# Mutating an antibody against a Halolamina DUF4160 protein

Our target is a DUF4160 domain-containing protein from Halolamina, possibly just one domain of it: MATKQSQSDSRVGEFSINTQLHGHADGPEHVHVEISPVDRQTHMAIVAAGVDGRYSFDFRYTNGTVDVQKAYAEGMREPIDELPNWMDCVRERVENEMGA

Our starting binder is an antibody Fv: VH: DVQLQESGPSLVKPSQTLSLTCSVTGDSITSNVWSWIRKFPGNRLEYMGYVDYEGNTYYNPSLKSRISITRDTSKNQYYLDLNSVTTEDTATYYCANRYQLYWGQGTLVTVSA VL: DIVLTQSPATLSVTPGNSVSLSCRASQSVFNWFHWYQQKSHESPRLLIKYALIRASGIPSRFSGSGSGTDFTLSINSVETEDFGMYFCQQENDPPYTFGGGTKLEIK

The predicted pose of the binder on its target:
């Protein structure tokens, strides 16, 4: 069960999610996500998936949609072209957190 | 609020095992990644390793054969064991978590004969 | 290992003036990069996470910039409580490493 935590100065939202309960049988069970503003238009999601590592993606939120601008995976030398498939449920949950 | 508190002996003799405990309150040990970090005299920081929420570990290769990080979920604690210490292991030892990047108070361990 | 080089080693400033502290990585760490403050006899306190994001409770006079290999911590209108050590850290490539620190002291 995800727990939402908000602090007054720097965070939009925070939650945990089990990707296997959202259609991703090979995905991580324990994913922690924190959403923070970077500037007026852009936010950053930090996604911690245990031994699967950490990911970040910068996104814009318009008309209920999360539009990913750049994404990184811990340990990679270049921005990643695609987020893992299980990240789909994370993005959907981020859209819900942003609309709240 | 999450609190991390290191405990253990402040003095250890060379060749012995340095054993420290990190007691965690305000968060479950199974809900984060828990690290040990040390600061040597002269302000050099070294990342030692971590244990994740599945109990898997990472160890800095410089410490590989000497370090063990374990946890006891019923006590909400995790531990550092560093074997075969020398005076070069004298440092302040910190526990820390990954998601909040919060550090404990630190405990000075002196290795001396 | 990724080497983080902080400069200057010591920075003397009169309270009220602004400063910038530099940290350079030997190879790209993207945004897996953090700034900490450590005062005497205290644990490190997180200031800026993921290069750009101010940690909760940190005054707005602190800001981070940069990505990749070149990172800057800026402090506008330094206050007396800001004097101490500042460390950078990377978490992109194990072993995770720290810079050697910048000492911020009163001029």
């Amino acid at each position: 069960m995800a727990t939402k935590q908000s602090q007054s100065d720097s965070r939009v939202g925070e939650f945990s999610i089990n990707t296997q309960l959202h259609g991703h049988a090979d995905g991580p069970e324990h994913v922690h996500v924190e959403i923070s503003p970077v500037d007026r238009q852009t936010h950053m999601a930090i996604v911690a998936a245990g031994v699967d590592g950490r990911y970040s993606f910068d996104f814009r939120y318009t008309n209920g949609t999360v539009d990913v601008q750049k994404a990184y995976a811990e340990g990679m030398r270049e921005p990643i072209d695609e987020l893992p498939n299980w990240m789909d449920c994370v993005r959907e949950r981020v859209e819900n957190e942003m609309g709240a | 609020d999450v609190q991390l508190q290191e405990s253990g002996p402040s003095l250890v003799k060379p060749s012995q095992t340095l054993s420290l405990t990190c007691s965690v309150t305000g968060d479950s040990i199974t809900s984060n990644v828990w690290s040990w970090i040390r600061k040597f005299p002269g302000n050099r920081l070294e990342y030692m390793g971590y244990v994740d929420y599945e109990g898997n570990t990472y160890y800095n290769p410089s410490l590989k054969s000497r370090i063990s990080i374990t946890r006891d979920t019923s006590k909400n604690q995790y531990y550092l064991d560093l074997n075969s210490v020398t005076t070069e292991d004298t440092a302040t030892y910190y526990c820390a978590n990954r998601y909040q990047l919060y550090w404990g108070q630190g405990t000075l361990v002196t290795v001396s004969a | 290992d990724i080497v983080l080089t902080q400069s200057p080693a010591t920075l003397s400033v009169t309270p009220g003036n602004s400063v910038s502290l530099s940290c350079r990585a030997s190879q790209s760490v993207f945004n897996w990069f953090h700034w900490y403050q450590q005062k005497s006899h205290e644990s490190p306190r997180l200031l800026i996470k993921y290069a750009l994001i101010r940690a909760s409770g940190i005054p707005s006079r602190f800001s981070g910039s940069g990505s990749g290999t070149d990172f800057t911590l800026s402090i506008n209108s330094v206050e007396t409580e800001d004097f101490g050590m500042y460390f950078c850290q990377q978490e992109n490539d194990p072993p995770y490493t720290f810079g050697g620190g910048t000492k911020l002291e009163i001029k």

The site spans several target strands, carrying Met44, Ile46, Arg54, Asp58 and Tyr72, and nearby loops, including Glu74 to Glu78. H: and L: mark the antibody's heavy and light chains, and residues without a prefix belong to the target. Numbering is sequential along each chain.

Every structure and effect we discuss comes from a prediction model, and real binding may differ.

## L:Arg54Leu

We begin in CDR-L2 with L:Arg54Leu, and the predicted effect is neutral. The arginine has no stable partner on the target. Leucine rests against Ser8 and makes a backbone hydrogen bond to Ser10, but these contacts near the target's N-terminus seem to count for little. The starting design remains the running best.

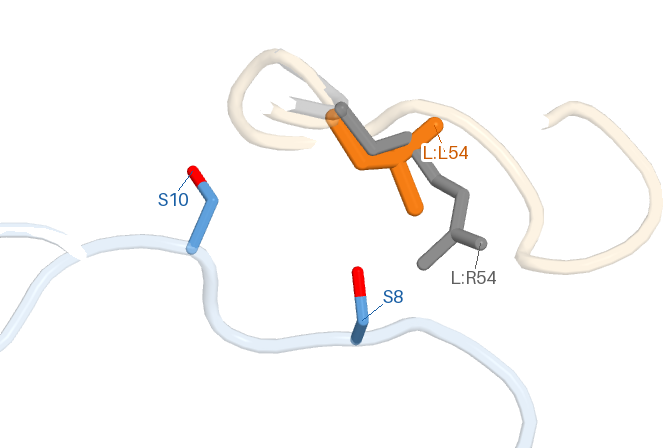
L:Arg54Leu near Ser8 and Ser10, with the old side chain gray, the new one orange and target residues blue. In every panel, a dashed line is a polar contact in that particular model; the text counts only contacts that most of the models share.

## L:Asn31Arg

For L:Asn31Arg, in CDR-L1, the predicted effect is positive. Asparagine hydrogen-bonds to Ser56 and lies against Tyr72. Arginine keeps both contacts, reaches Met44 and forms a salt bridge with Asp58. A long, positively charged side chain plausibly suits this mix of nonpolar surface and an acid, although the pose also shifts and L:Tyr50 loses Met44. This mutant becomes the running best.

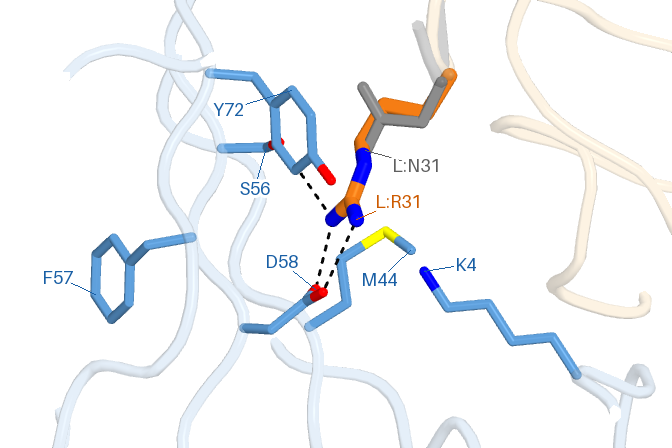
L:Asn31Arg with Met44, Ser56, Asp58 and Tyr72.

## L:Ser56Leu

Next comes L:Ser56Leu, in CDR-L2, with a neutral predicted effect. In the shifted pose, the serine makes a backbone hydrogen bond to Asp9, whereas leucine finds no lasting contact. That bond appears dispensable, and we keep the serine.

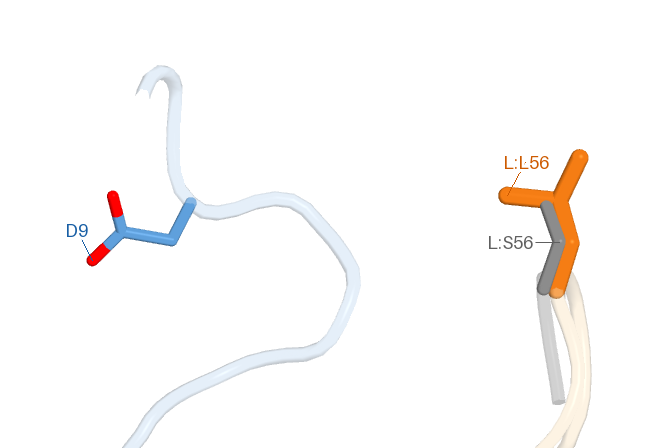
L:Ser56Leu beside Asp9.

## L:Arg54Leu on the L:Arg31 background

What does L:Arg54Leu do in the current running best? Its predicted effect is again neutral. Here the arginine hydrogen-bonds to the backbone of Ser6. Leucine gives that up, and the bond from L:Ser56 to Asp9 goes too. Gaining or losing contacts with the N-terminal stretch seems to matter little, and the running best stands.

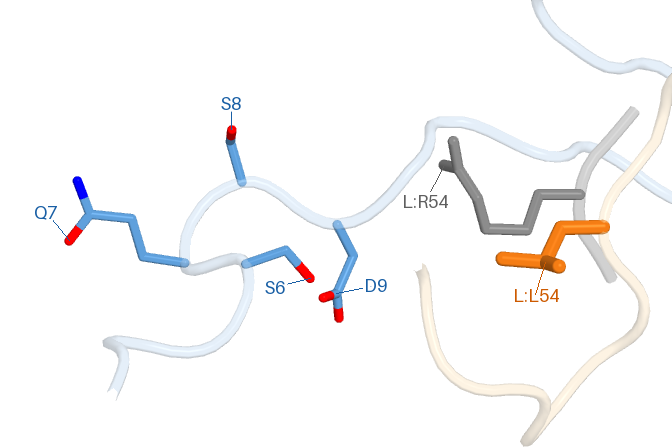
L:Arg54Leu and the target stretch from Ser6 to Asp9.

## L:Val29Ala + L:Trp32Phe

Two CDR-L1 mutations arrive together, L:Val29Ala + L:Trp32Phe, and their predicted effect is positive. Neither valine nor alanine at L:29 engages the target. Phenylalanine covers the same patch as tryptophan: Arg54 to Ser56 and Tyr72 to Glu74. Nearby, L:Tyr50 gains a hydrogen bond to Arg54, while L:Glu91 loses its backbone bond to that residue.

Smaller side chains may let the loop settle better, but we cannot divide the credit between them. Both go into the running best.

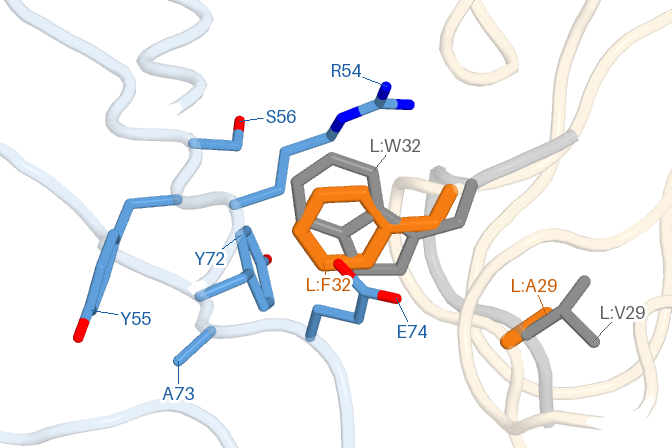
L:Val29Ala + L:Trp32Phe with Arg54, Tyr55, Ser56, Tyr72, Ala73 and Glu74.

## H:Tyr53Ser

Over in CDR-H2, H:Tyr53Ser has a neutral predicted effect. Tyrosine leans on His30 and Ala49 and hydrogen-bonds to their backbones. Serine only grazes His30. Since so much can go without penalty, the tyrosine probably contributes less than its contacts suggest. The running best is unchanged.

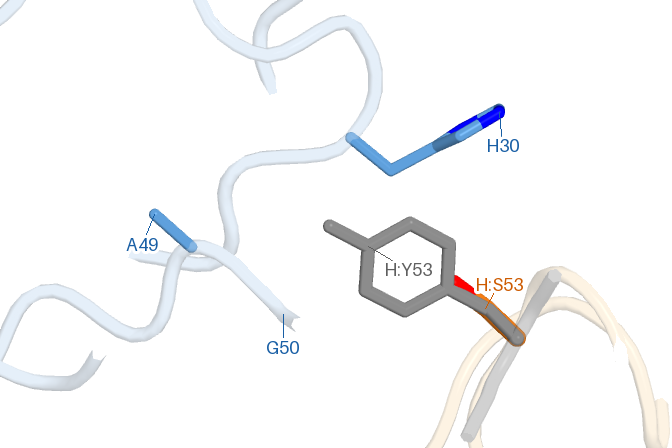
H:Tyr53Ser near His30, Ala49 and Gly50.

## H:Arg98Asn

With H:Arg98Asn, in CDR-H3, the predicted effect is negative. The arginine sits close to the target's Arg54, so you might expect removing its charge to help. Asparagine makes only a glancing contact there, and L:Ile53 loses touch with Val38.

These contacts do not explain the result well. One clue is that H:Arg98 forms a salt bridge with Glu74 in the starting design, though not in the current model. We keep the arginine.

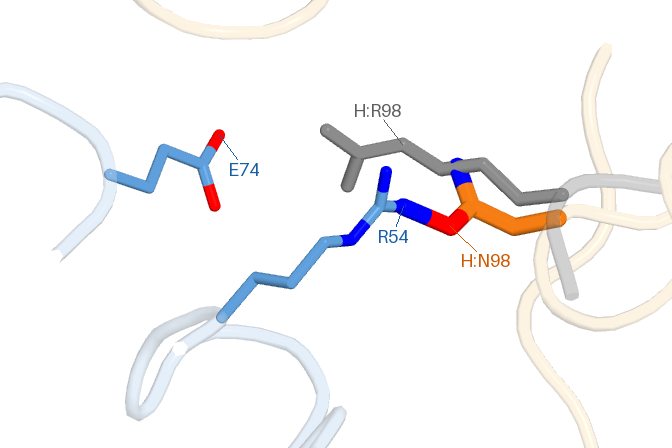
H:Arg98Asn with Arg54 and Glu74.

## L:Arg31Val

Back in CDR-L1, the predicted effect of L:Arg31Val is strongly negative. Arginine lies along Met44, Ser56 and Tyr72 and pairs with Asp58. Valine retains only Tyr72. The heavy chain loses contacts with Glu14, His32 and Val51 as well, and gains elsewhere, including a salt bridge from L:Asp93 to Arg77, do not compensate.

Together with the asparagine comparison, this suggests that the position rewards reach and positive charge. L:Arg31 stays.

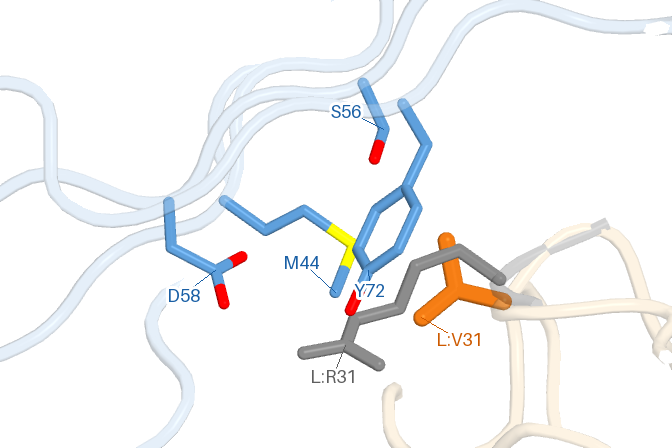
L:Arg31Val with Met44, Ser56, Asp58 and Tyr72.

## H:Tyr53Leu

Now take H:Tyr53Leu, whose predicted effect is positive. Leucine gives up tyrosine's hydrogen bonds and nestles against His30 and Gly50. Around it, H:Tyr99 gains a hydrogen bond to the Gly50 backbone, and H:Glu54 moves onto Val51 and away from the like-charged Glu29.

Serine also drops those hydrogen bonds, but offers little surface in return. Leucine may supply enough nonpolar contact while leaving its neighbors room to adjust. It joins the running best.

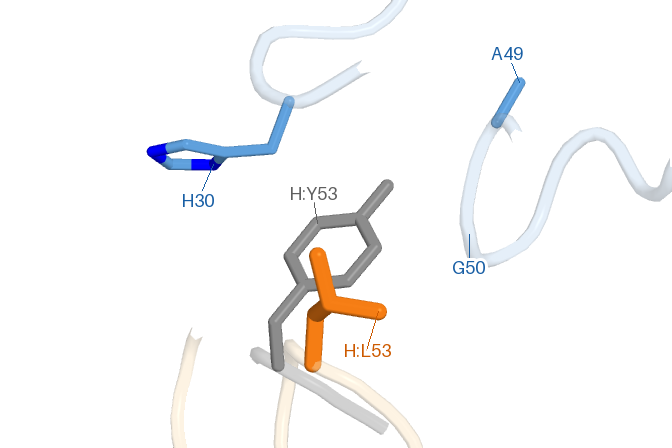
H:Tyr53Leu near His30, Ala49 and Gly50.

## L:Asp93His

In CDR-L3, L:Asp93His leaves the prediction about where it is, a neutral effect. Aspartate only brushes Gly75 in this model, and histidine does the same. With so little contact, the side chain presumably has little influence. We stay with aspartate.

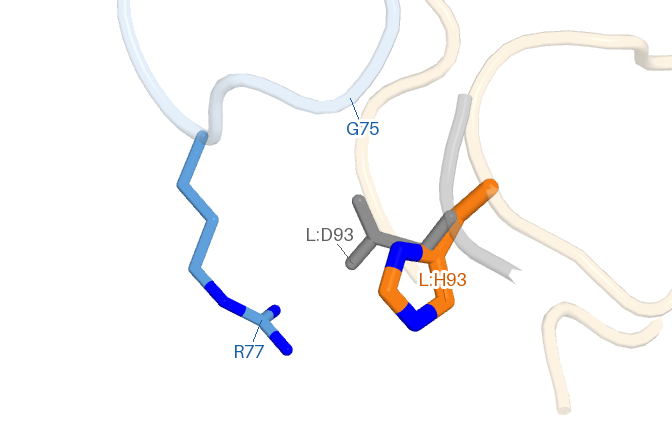
L:Asp93His near Gly75 and Arg77.

## L:Phe30Val

We turn to L:Phe30Val in CDR-L1, where the predicted effect is positive. Phenylalanine spreads over Tyr72, Arg77, Glu78 and Pro79, while valine touches just Tyr72 and Arg77. But look at the neighbors: L:Gln27 now rests against Arg77, L:Ser28 hydrogen-bonds to its backbone, and L:Asn92 closes onto Gly75.

The smaller side chain may allow both light-chain loops to fit this target loop more snugly. The mutant is our new running best.

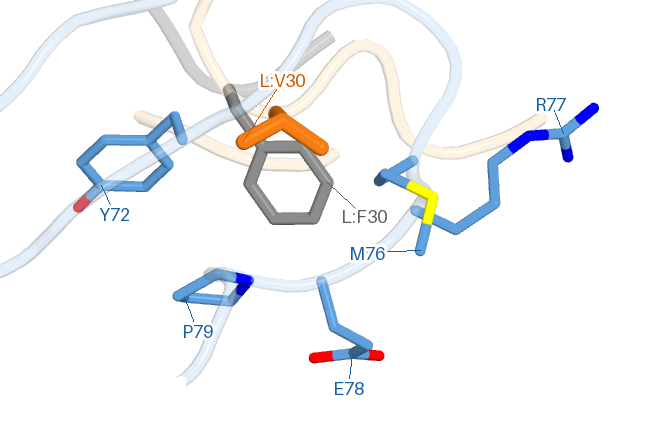
L:Phe30Val with Tyr72 and the stretch from Met76 to Pro79.

## L:Asp93Glu

For L:Asp93Glu, the predicted effect is neutral. In the updated running best, the aspartate forms a salt bridge with Arg77. Glutamate preserves the charge and the bridge, and its extra length brings no evident advantage. Aspartate remains.

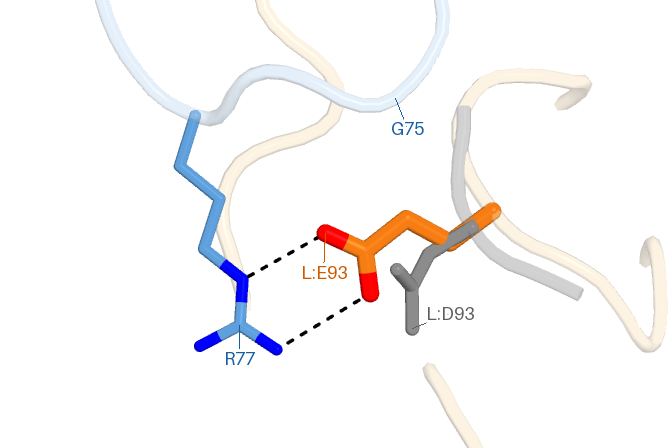
L:Asp93Glu with Gly75 and Arg77.

## L:Tyr50Arg

The CDR-L2 mutation L:Tyr50Arg has a strongly negative predicted effect. Tyrosine sits against Ile46 and hydrogen-bonds to Arg54. Arginine keeps Ile46 and adds Met44 and a hydrogen bond to the Tyr55 backbone, but it puts a positive charge next to Arg54.

Trading a hydrogen bond for repulsion probably outweighs the added contacts, and losing the aromatic ring may also hurt. We retain tyrosine.

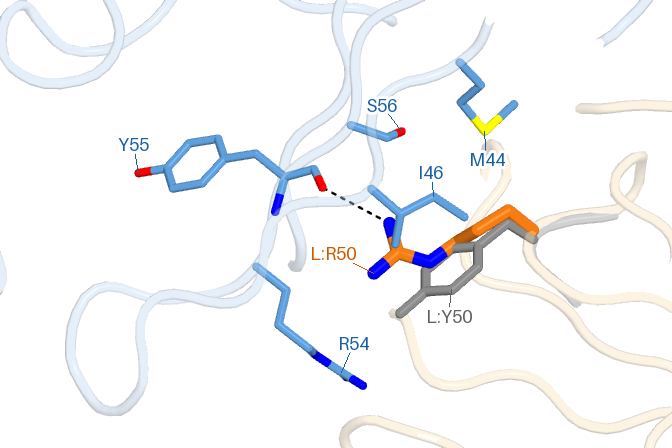
L:Tyr50Arg with Met44, Ile46, Arg54 and Tyr55.

## H:Glu54Ser

A neutral predicted effect follows from H:Glu54Ser, in CDR-H2. Glutamate lies against Val51, which the shorter serine scarcely reaches. Valine offers no partner for a charge, and this contact appears to be worth little. The running best keeps its glutamate.

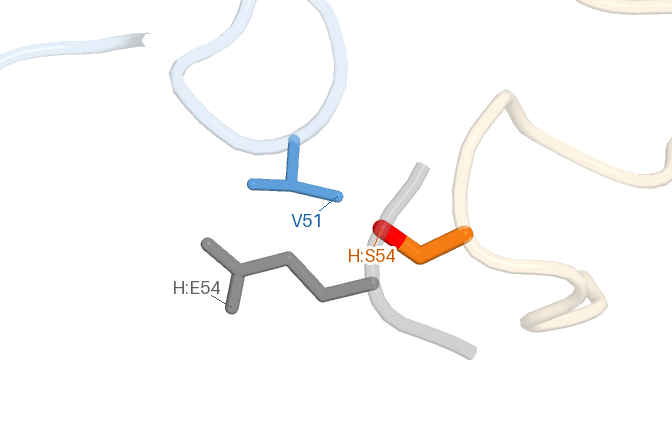
H:Glu54Ser beside Val51.

## L:Phe32Val

With L:Phe32Val in CDR-L1, the predicted effect is strongly negative. Phenylalanine covers Arg54, Tyr55, Tyr72, Ala73 and Glu74. Valine reaches only Ile46 and Arg54, and the pose shifts. H:Arg98 loses its salt bridge with Glu74, present in the running best, and H:Tyr99 leaves Ala48.

Both tryptophan and phenylalanine span this patch, so a broad, flat ring seems to anchor the interface in a way valine cannot. Phenylalanine stays.

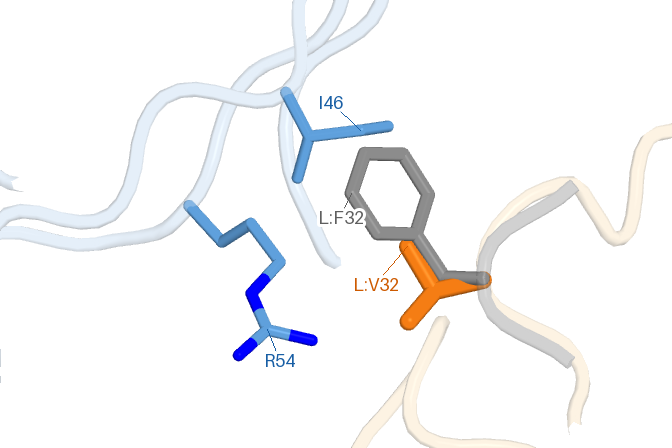
L:Phe32Val with Ile46 and Arg54, the old binder laid onto the new pose.

## The resulting design

The best design overall carries H:Tyr53Leu + L:Val29Ala + L:Phe30Val + L:Asn31Arg + L:Trp32Phe. It fares far better than the start in the predictions, and its interface is modelled with confidence.

Here is its sequence: VH: DVQLQESGPSLVKPSQTLSLTCSVTGDSITSNVWSWIRKFPGNRLEYMGYVDLEGNTYYNPSLKSRISITRDTSKNQYYLDLNSVTTEDTATYYCANRYQLYWGQGTLVTVSA VL: DIVLTQSPATLSVTPGNSVSLSCRASQSAVRFFHWYQQKSHESPRLLIKYALIRASGIPSRFSGSGSGTDFTLSINSVETEDFGMYFCQQENDPPYTFGGGTKLEIK

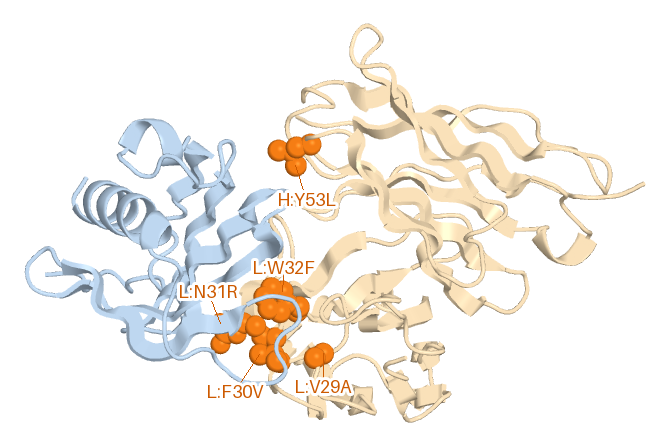
The whole final complex, with the target pale blue, the binder pale orange and the side chains that differ from the start as orange spheres.

## What this target wants

The predictions favor an interface built around the light chain: an aromatic ring at L:32 between Arg54 and Tyr72, a long positive side chain at L:31 reaching Asp58, and tyrosine at L:50 against Ile46 and Arg54. They prefer compact nonpolar side chains to rings at L:30 and H:53, namely valine and leucine. They also favor keeping H:Arg98, which pairs with Glu74 in the final model.

Salt bridges from L:Glu91 to Arg54 and from L:Lys49 to Glu34 support the modelled interface, though neither position is tested. The substitutions tried at L:54, L:56, L:93 and H:54 make little difference.

The changes to avoid, by these predictions, are valine at L:31 or L:32, arginine at L:50 and asparagine at H:98. More contact is not automatically better here: arginine is favored where it meets Asp58, but disfavored at L:50, where it meets Arg54.